Mutations in a minibinder against barley non-specific lipid-transfer protein 1

The target is non-specific lipid-transfer protein 1 from Hordeum vulgare.

Target sequence: LNCGQVDSKMKPCLTYVQGGPGPSGECCNGVRDLHNQAQSSGDRQTVCNCLKGIARGIHNLNLNNAASIPSKCNVNVPYTISPDIDCSRIY

Starting binder sequence: NHSNSSGSLSQEDNILLYSQLGELIMMKRKGASKKKLRKFHKEFSKEFDDKKIKKALKEFFDYVIDNEGLSEKEIERAFKKMLKKVQ

Modelled complex:
């Protein structure tokens, strides 16, 4: 599992995290796919750092929308998706 | 308005650069060898066609590989300097 895969799975979420409508079904499917693929603590730490980087790279990120994805998609992500995630505590 | 910004770096390239920083940091935490880091750089560089980005990436990776004792904060600082060269 690498950041190219994470970026590809999260691509459908881009308009939502920039303040658009959603999250779409495709966005939620992408988050769910990543959650299910991250079977080790190493995988979960990798996904966390990738999402942090992706969030840092997005122009005009809507923080509330990004943070809402796990709850709106019913995916138990153990951190808040943002440019400032503390990924050192993910296990 | 950001479609008209002064940035030459596309949002797609910016996202790729930042996400690959995340992966680099994880590789360093896992004790990745210099050989593995060079392989990562080579594969990451293929994601970009822009010679300016490729050159800046090479300088960044040479710095990180040659300076094994860098903290994650120092690596991020060097990364931001690299971004300034391509923005």
């Amino acid at each position: 599992l690498n950041c190219g895969q994470v970026d590809s799975k999260m691509k459908p979420c881009l308009t939502y995290v920039q303040g658009g409508p959603g999250p779409s079904g495709e966005c939620c499917n992408g988050v769910r796919d990543l959650h299910n693929q991250a079977q080790s603590s190493g995988d979960r730490q990798t996904v966390c750092n990738c999402l942090k980087g992706i969030a840092r790279g997005i122009h005009n990120l809507n923080l509330n929308n990004a943070a809402s994805i796990p709850s709106k998609c019913n995916v138990n992500v153990p951190y808040t998706i943002s440019p400032d995630i503390d990924c050192s505590r993910i296990y | 308005n950001h479609s008209n910004s002064s940035g030459s770096l596309s949002q797609e390239d910016n996202i790729l650069l930042y996400s690959q920083l995340g992966e680099l940091i994880m590789m360093k935490r896992k004790g990745a060898s210099k050989k593995k880091l060079r392989k990562f750089h080579k594969e990451f560089s293929k994601e970009f066609d822009d010679k300016k980005i490729k050159k800046a990436l090479k300088e960044f990776f040479d710095y990180v590989i040659d300076n094994e004792g860098l903290s994650e904060k120092e690596i991020e600082r060097a990364f931001k300097k690299m971004l300034k060269k391509v923005q």

All structures and binding effects here are computed, and should be read as plausible estimates rather than measurements.

Round 1 mutates L to F at position 16, in the binder's first helix, and computed binding goes down. The leucine grazes target D7, whereas the phenylalanine finds no lasting partner. The binder shifts, gaining a salt bridge from its E12 to target K11 but losing packing against target G57 and H59 and bringing its R29 near the like-charged target K52. These costs may outweigh the gain, and the mutation is dropped.

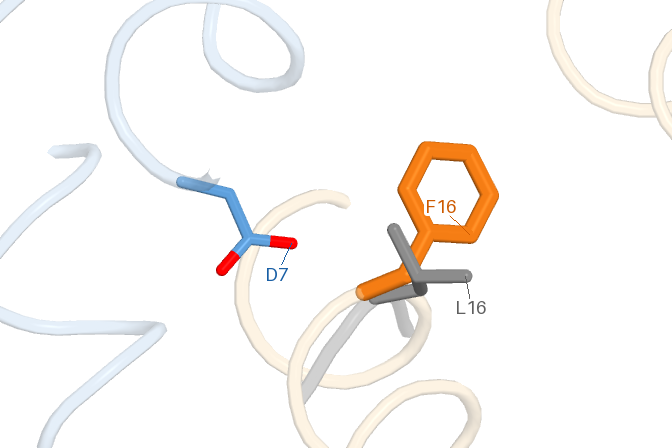
L to F at position 16 beside target D7, with the old side chain gray, the new one orange and the target blue. Only one of the repeated predictions is pictured each time, with dashes for its possible hydrogen bonds; the description keeps to bonds found in a majority of the models.

Round 2 changes N to I at position 14, and predicted binding stays about level. The asparagine packs against target G57 and hydrogen-bonds to its backbone, while isoleucine, whose side chain cannot form that bond, only brushes it. New packing elsewhere, including binder I15 against target L14, may compensate. The starting design is retained.

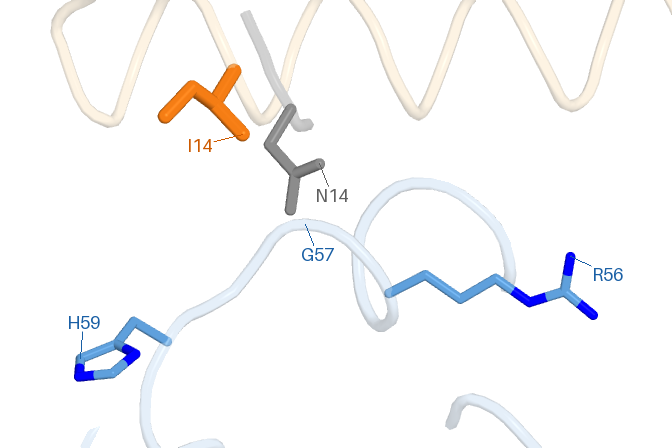
N to I at position 14, with target R56, G57 and H59.

In round 3, R to T at position 29 leaves computed binding much the same and is not kept. The long arginine, late in the first helix, just reaches target N49, C87 and S88. Threonine loses these marginal contacts, which seem to contribute little here.

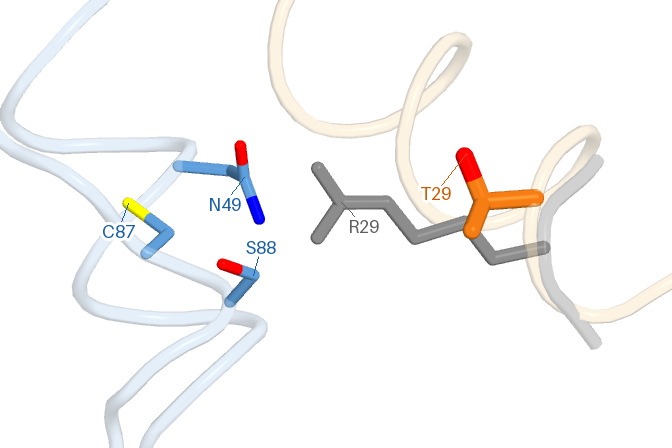
R to T at position 29, with target N49, C87 and S88.

Round 4 combines E to Q at position 23 with D to K at position 49, with no appreciable predicted effect. Like glutamate, glutamine rests against target N2 and C3 and hydrogen-bonds to the C3 backbone, suggesting that shape and hydrogen bonding matter more here than charge. Binder position 49, in a loop, has no stable target contact either way. Neither mutation is kept.

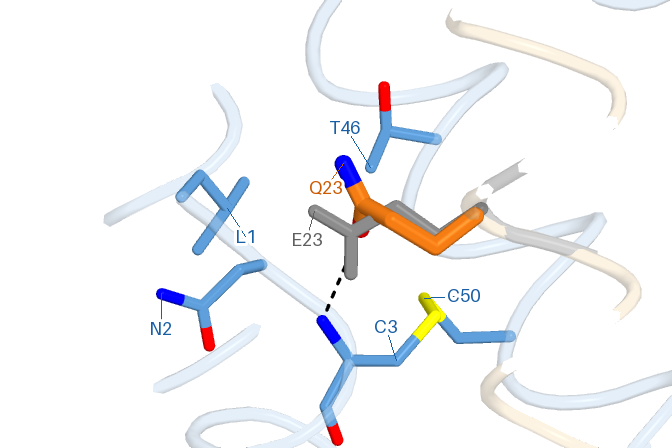
E to Q at position 23, with target N2, C3, T46 and C50.

Round 5 makes Q to D at position 11 and S to L at position 19, giving a far poorer predicted binder. Binder Q11 originally hydrogen-bonds to target Q18 and the H59 backbone, while binder S19 skims target C3, C50, G53 and I54. The mutant cannot be placed reliably and is discarded. Aspartate may be too short for those bonds, or leucine too bulky for its site, but the effects cannot be separated.

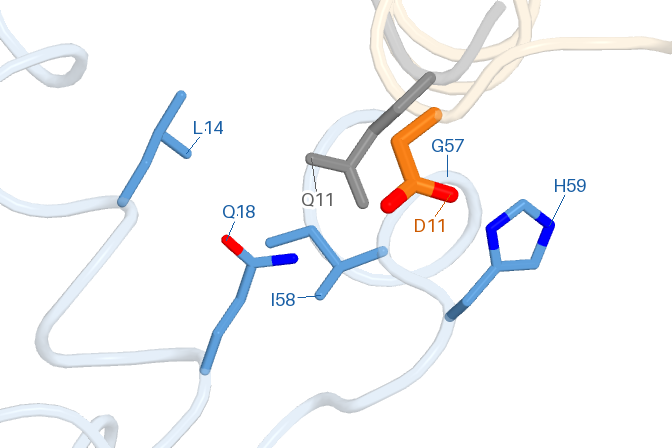
Q to D at position 11, with target L14, Q18 and H59.

Round 6, H to L at position 2, hardly moves computed binding. Neither side chain engages the target from this N-terminal loop, and the histidine stays.

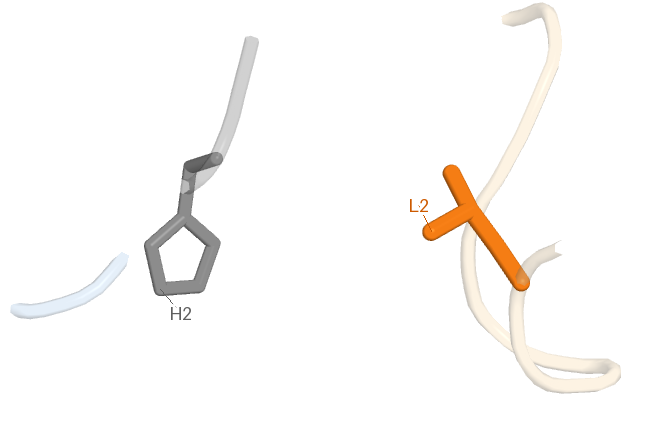
H to L at position 2, with the old binder overlaid on the new pose and no target residue nearby.

Round 7 pairs L to F at position 16 with F to L at position 40, and predicted binding is essentially unchanged. Binder F16 again loses the light contact with target D7, and position 40, in the second helix, has no persistent target contact. Comparison with round 1 suggests that binder L40 offsets the cost of F16, although the contacts do not show how. The pair is set aside.

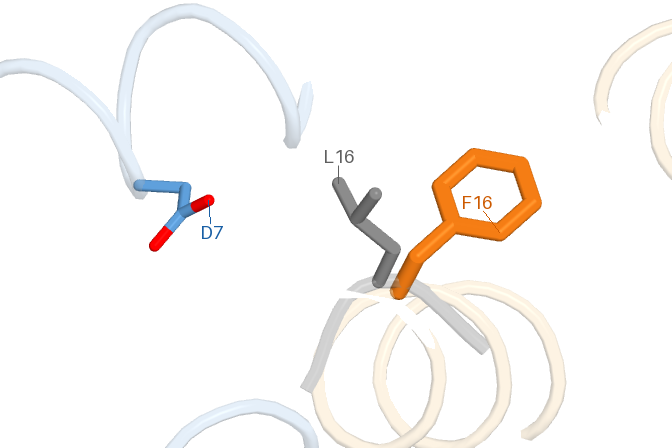
L to F at position 16, with target D7.

In round 8, R to E at position 29 and K to P at position 51 yield a comparable predicted binder. Glutamate gives up the arginine's faint contacts, as threonine does, so even charge reversal appears tolerated. Position 51, in the binder's third helix, engages the target neither before nor after. Neither mutation is carried forward.

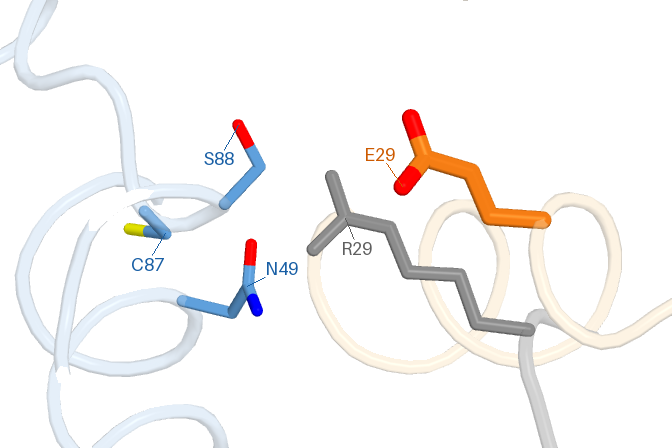
R to E at position 29, with target N49, C87 and S88.

Round 9 tries H to Y at position 2, and computed binding holds steady. Tyrosine, like histidine and leucine, finds no partner on the target. The starting sequence remains the best design so far.

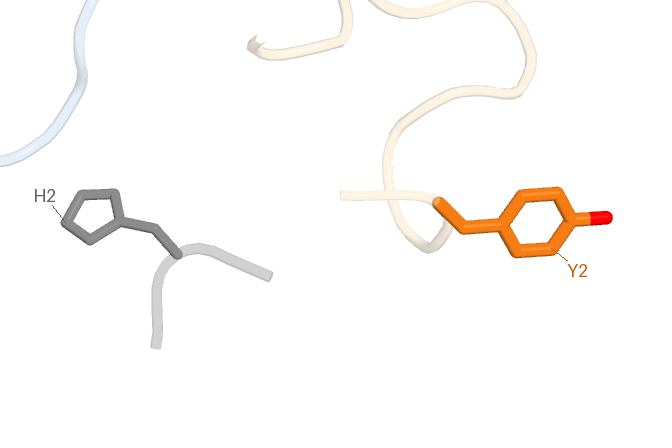
H to Y at position 2, with the old binder overlaid on the new pose and no target residue in range.

Round 10, Y to L at position 18 with G to N at position 22, is predicted to diminish binding sharply. The tyrosine lies against target G53, R56 and G57, a helical patch whose glycines leave room for a flat ring. Binder G22 sits just against target N49. Losing the ring or crowding position 22 could be responsible, but the mutant has no dependable pose to examine, and it is rejected.

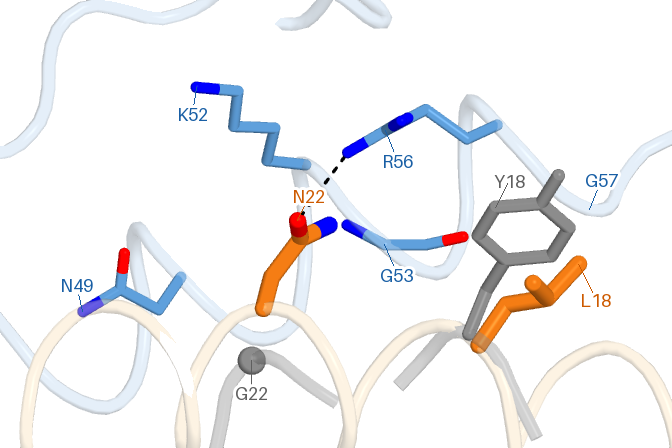
Y to L at position 18 and G to N at position 22, with target N49, G53, R56 and G57.

Round 11 introduces H to K at position 2 and N to F at position 14, and computed binding goes down. The binder's placement becomes uncertain, leaving its new contacts unknown. Since position 2 tolerates other substitutions, the likelier cause is a large ring replacing the asparagine beside target G57. Both mutations are dropped.

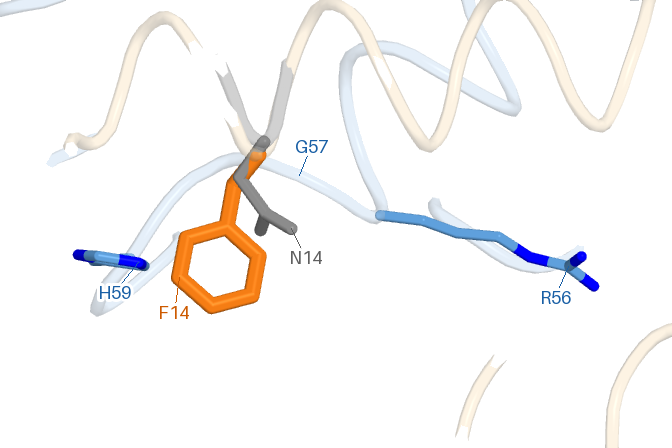
N to F at position 14, with target R56, G57 and H59.

Round 12 changes S to A at both positions 19 and 45, producing a better predicted binder. Where binder S19 only skims the surface, A19 packs against target I54, and binder L16 now settles against target D7. Position 45, in the binder's second helix, makes no lasting target contact. A small nonpolar group plausibly suits target I54, and alanine also favors helices, so either mutation could contribute. This becomes the best design so far.

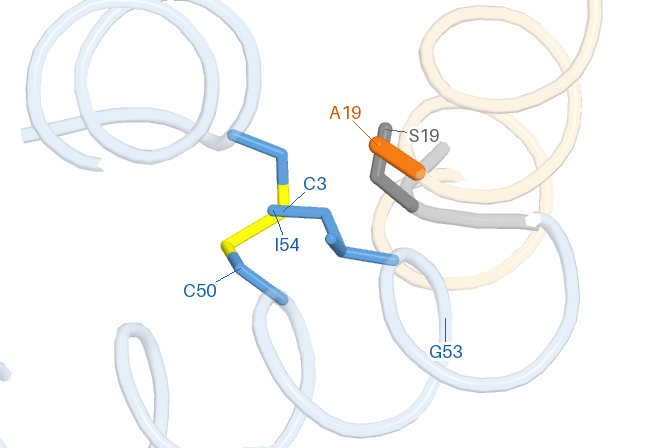
S to A at position 19, with target C3, C50, G53 and I54.

In round 13, L to R at position 16 and Y to D at position 18 send computed binding far down. Charged groups replace the side chains that pack on target D7 and on the G53, R56 and G57 patch, and no reliable pose emerges. As in round 10, losing binder Y18 is a plausible cause, though neither round isolates it. The pair is discarded.

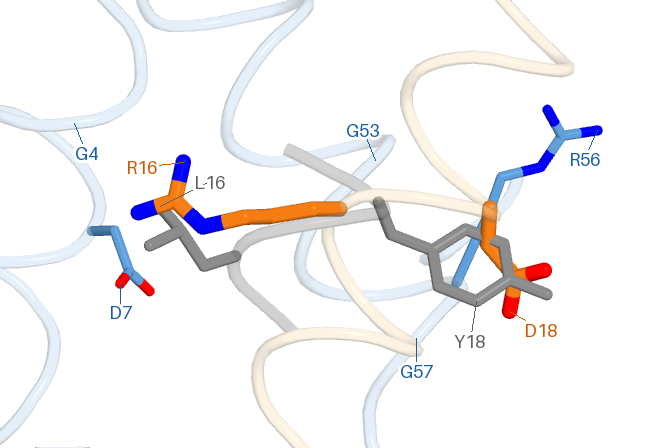
L to R at position 16 and Y to D at position 18, with target D7, G53, R56 and G57.

Round 14, Q to N at position 20, makes little difference to predicted binding and is not adopted. The glutamine has no regular target partner, and the shorter amide only grazes target C3 and G4.

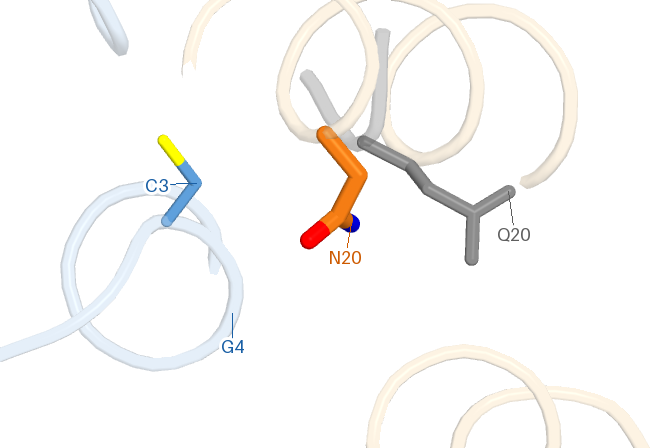
Q to N at position 20, with target C3 and G4.

Round 15 returns to L to F at position 16, and computed binding goes up. The phenylalanine touches target D7 more lightly than the leucine does, so the contacts do not explain the gain. The only sequence differences from round 1 are binder A19 and A45, which suggests that the ring's value depends on the surrounding design. F16 joins the best design so far.

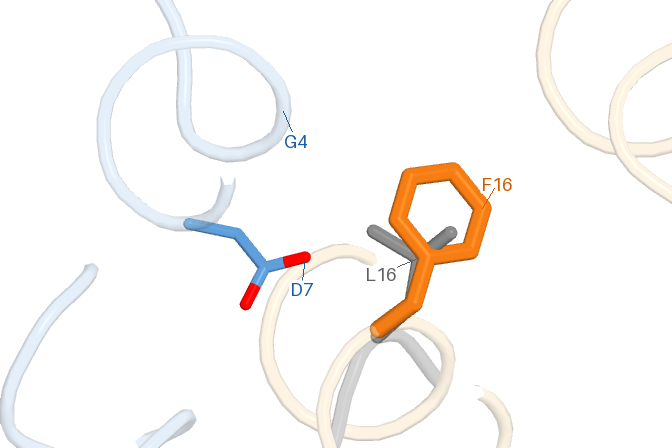
L to F at position 16, with target G4 and D7.

Round 16 combines S to L at position 8 with N to I at position 14 and is predicted to boost binding. Position 8, in a loop, has no stable target contact in either form. Binder I14 trades the hydrogen bond to target G57 for a light touch, while binder A19 gains packing against target C3. The helix may seat better, but because I14 alone is neutral in the earlier background, neither mutation can take the credit. Both are kept.

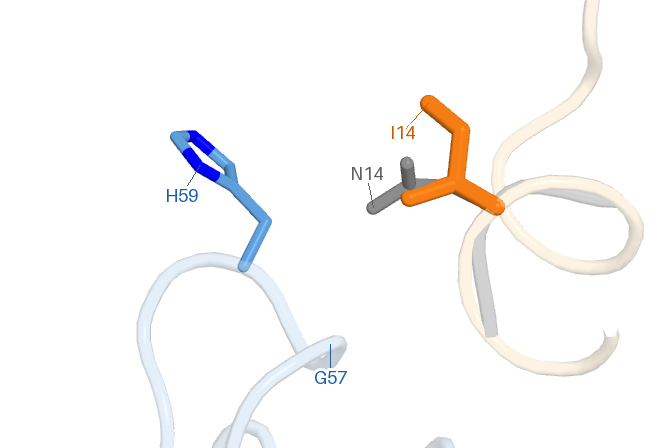
N to I at position 14, with target G57 and H59.

Round 17 mutates E to D at position 76, in the fourth helix, giving a slightly better predicted binder. The shorter acid preserves the salt bridge to target R56, although binder K80 now lies near that same positive charge. The contacts offer no clear reason for the small gain, and the mutation is kept.

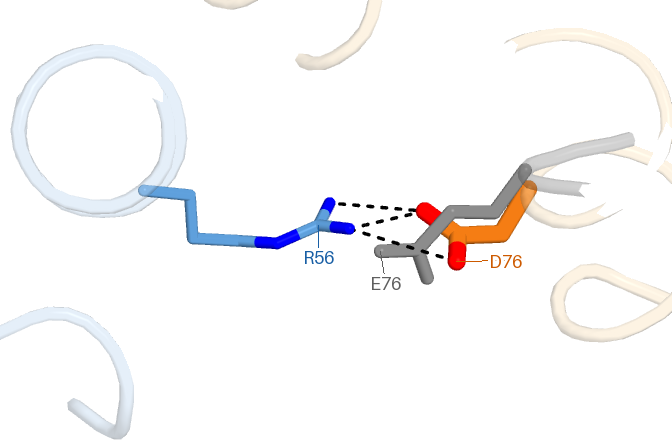
E to D at position 76, with target R56.

The best design overall carries L8, I14, F16, A19, A45 and D76. It is a far better predicted binder than the start, and its interface is modelled with confidence.

Final binder sequence: NHSNSSGLLSQEDIIFLYAQLGELIMMKRKGASKKKLRKFHKEFAKEFDDKKIKKALKEFFDYVIDNEGLSEKEIDRAFKKMLKKVQ

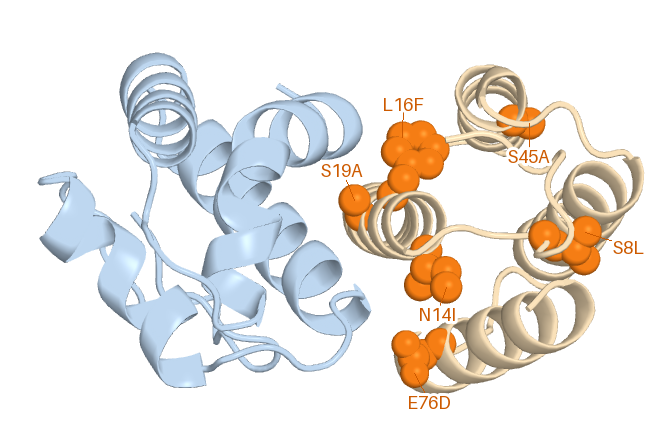
The final complex, with the target pale blue, the binder pale orange and the mutated side chains as orange spheres.

The predictions favor a binder whose first helix carries the interface. At its center are a hydrophobic I15 against target L14, I54, G57 and I58, an aromatic Y18 against target R56 and G57, and a small A19 against target C3 and I54. On either side, binder Q11 hydrogen-bonds to target Q18, and E or Q at position 23 to the backbone of target C3. Binder M26 covers target T46 and N49. Binder R29 also hydrogen-bonds to target N49, although it is replaceable in the starting design. From the fourth helix, an acid at position 76 pairs with target R56.

The predictions argue against replacing binder Y18, shortening Q11 to an acid, enlarging positions 19 or 22, or placing a ring at position 14, though each warning comes from a double mutation. Phenylalanine at position 16 is favored only once A19 and A45 are present, so a mutation at the edge of the interface can be worth retesting as the design changes.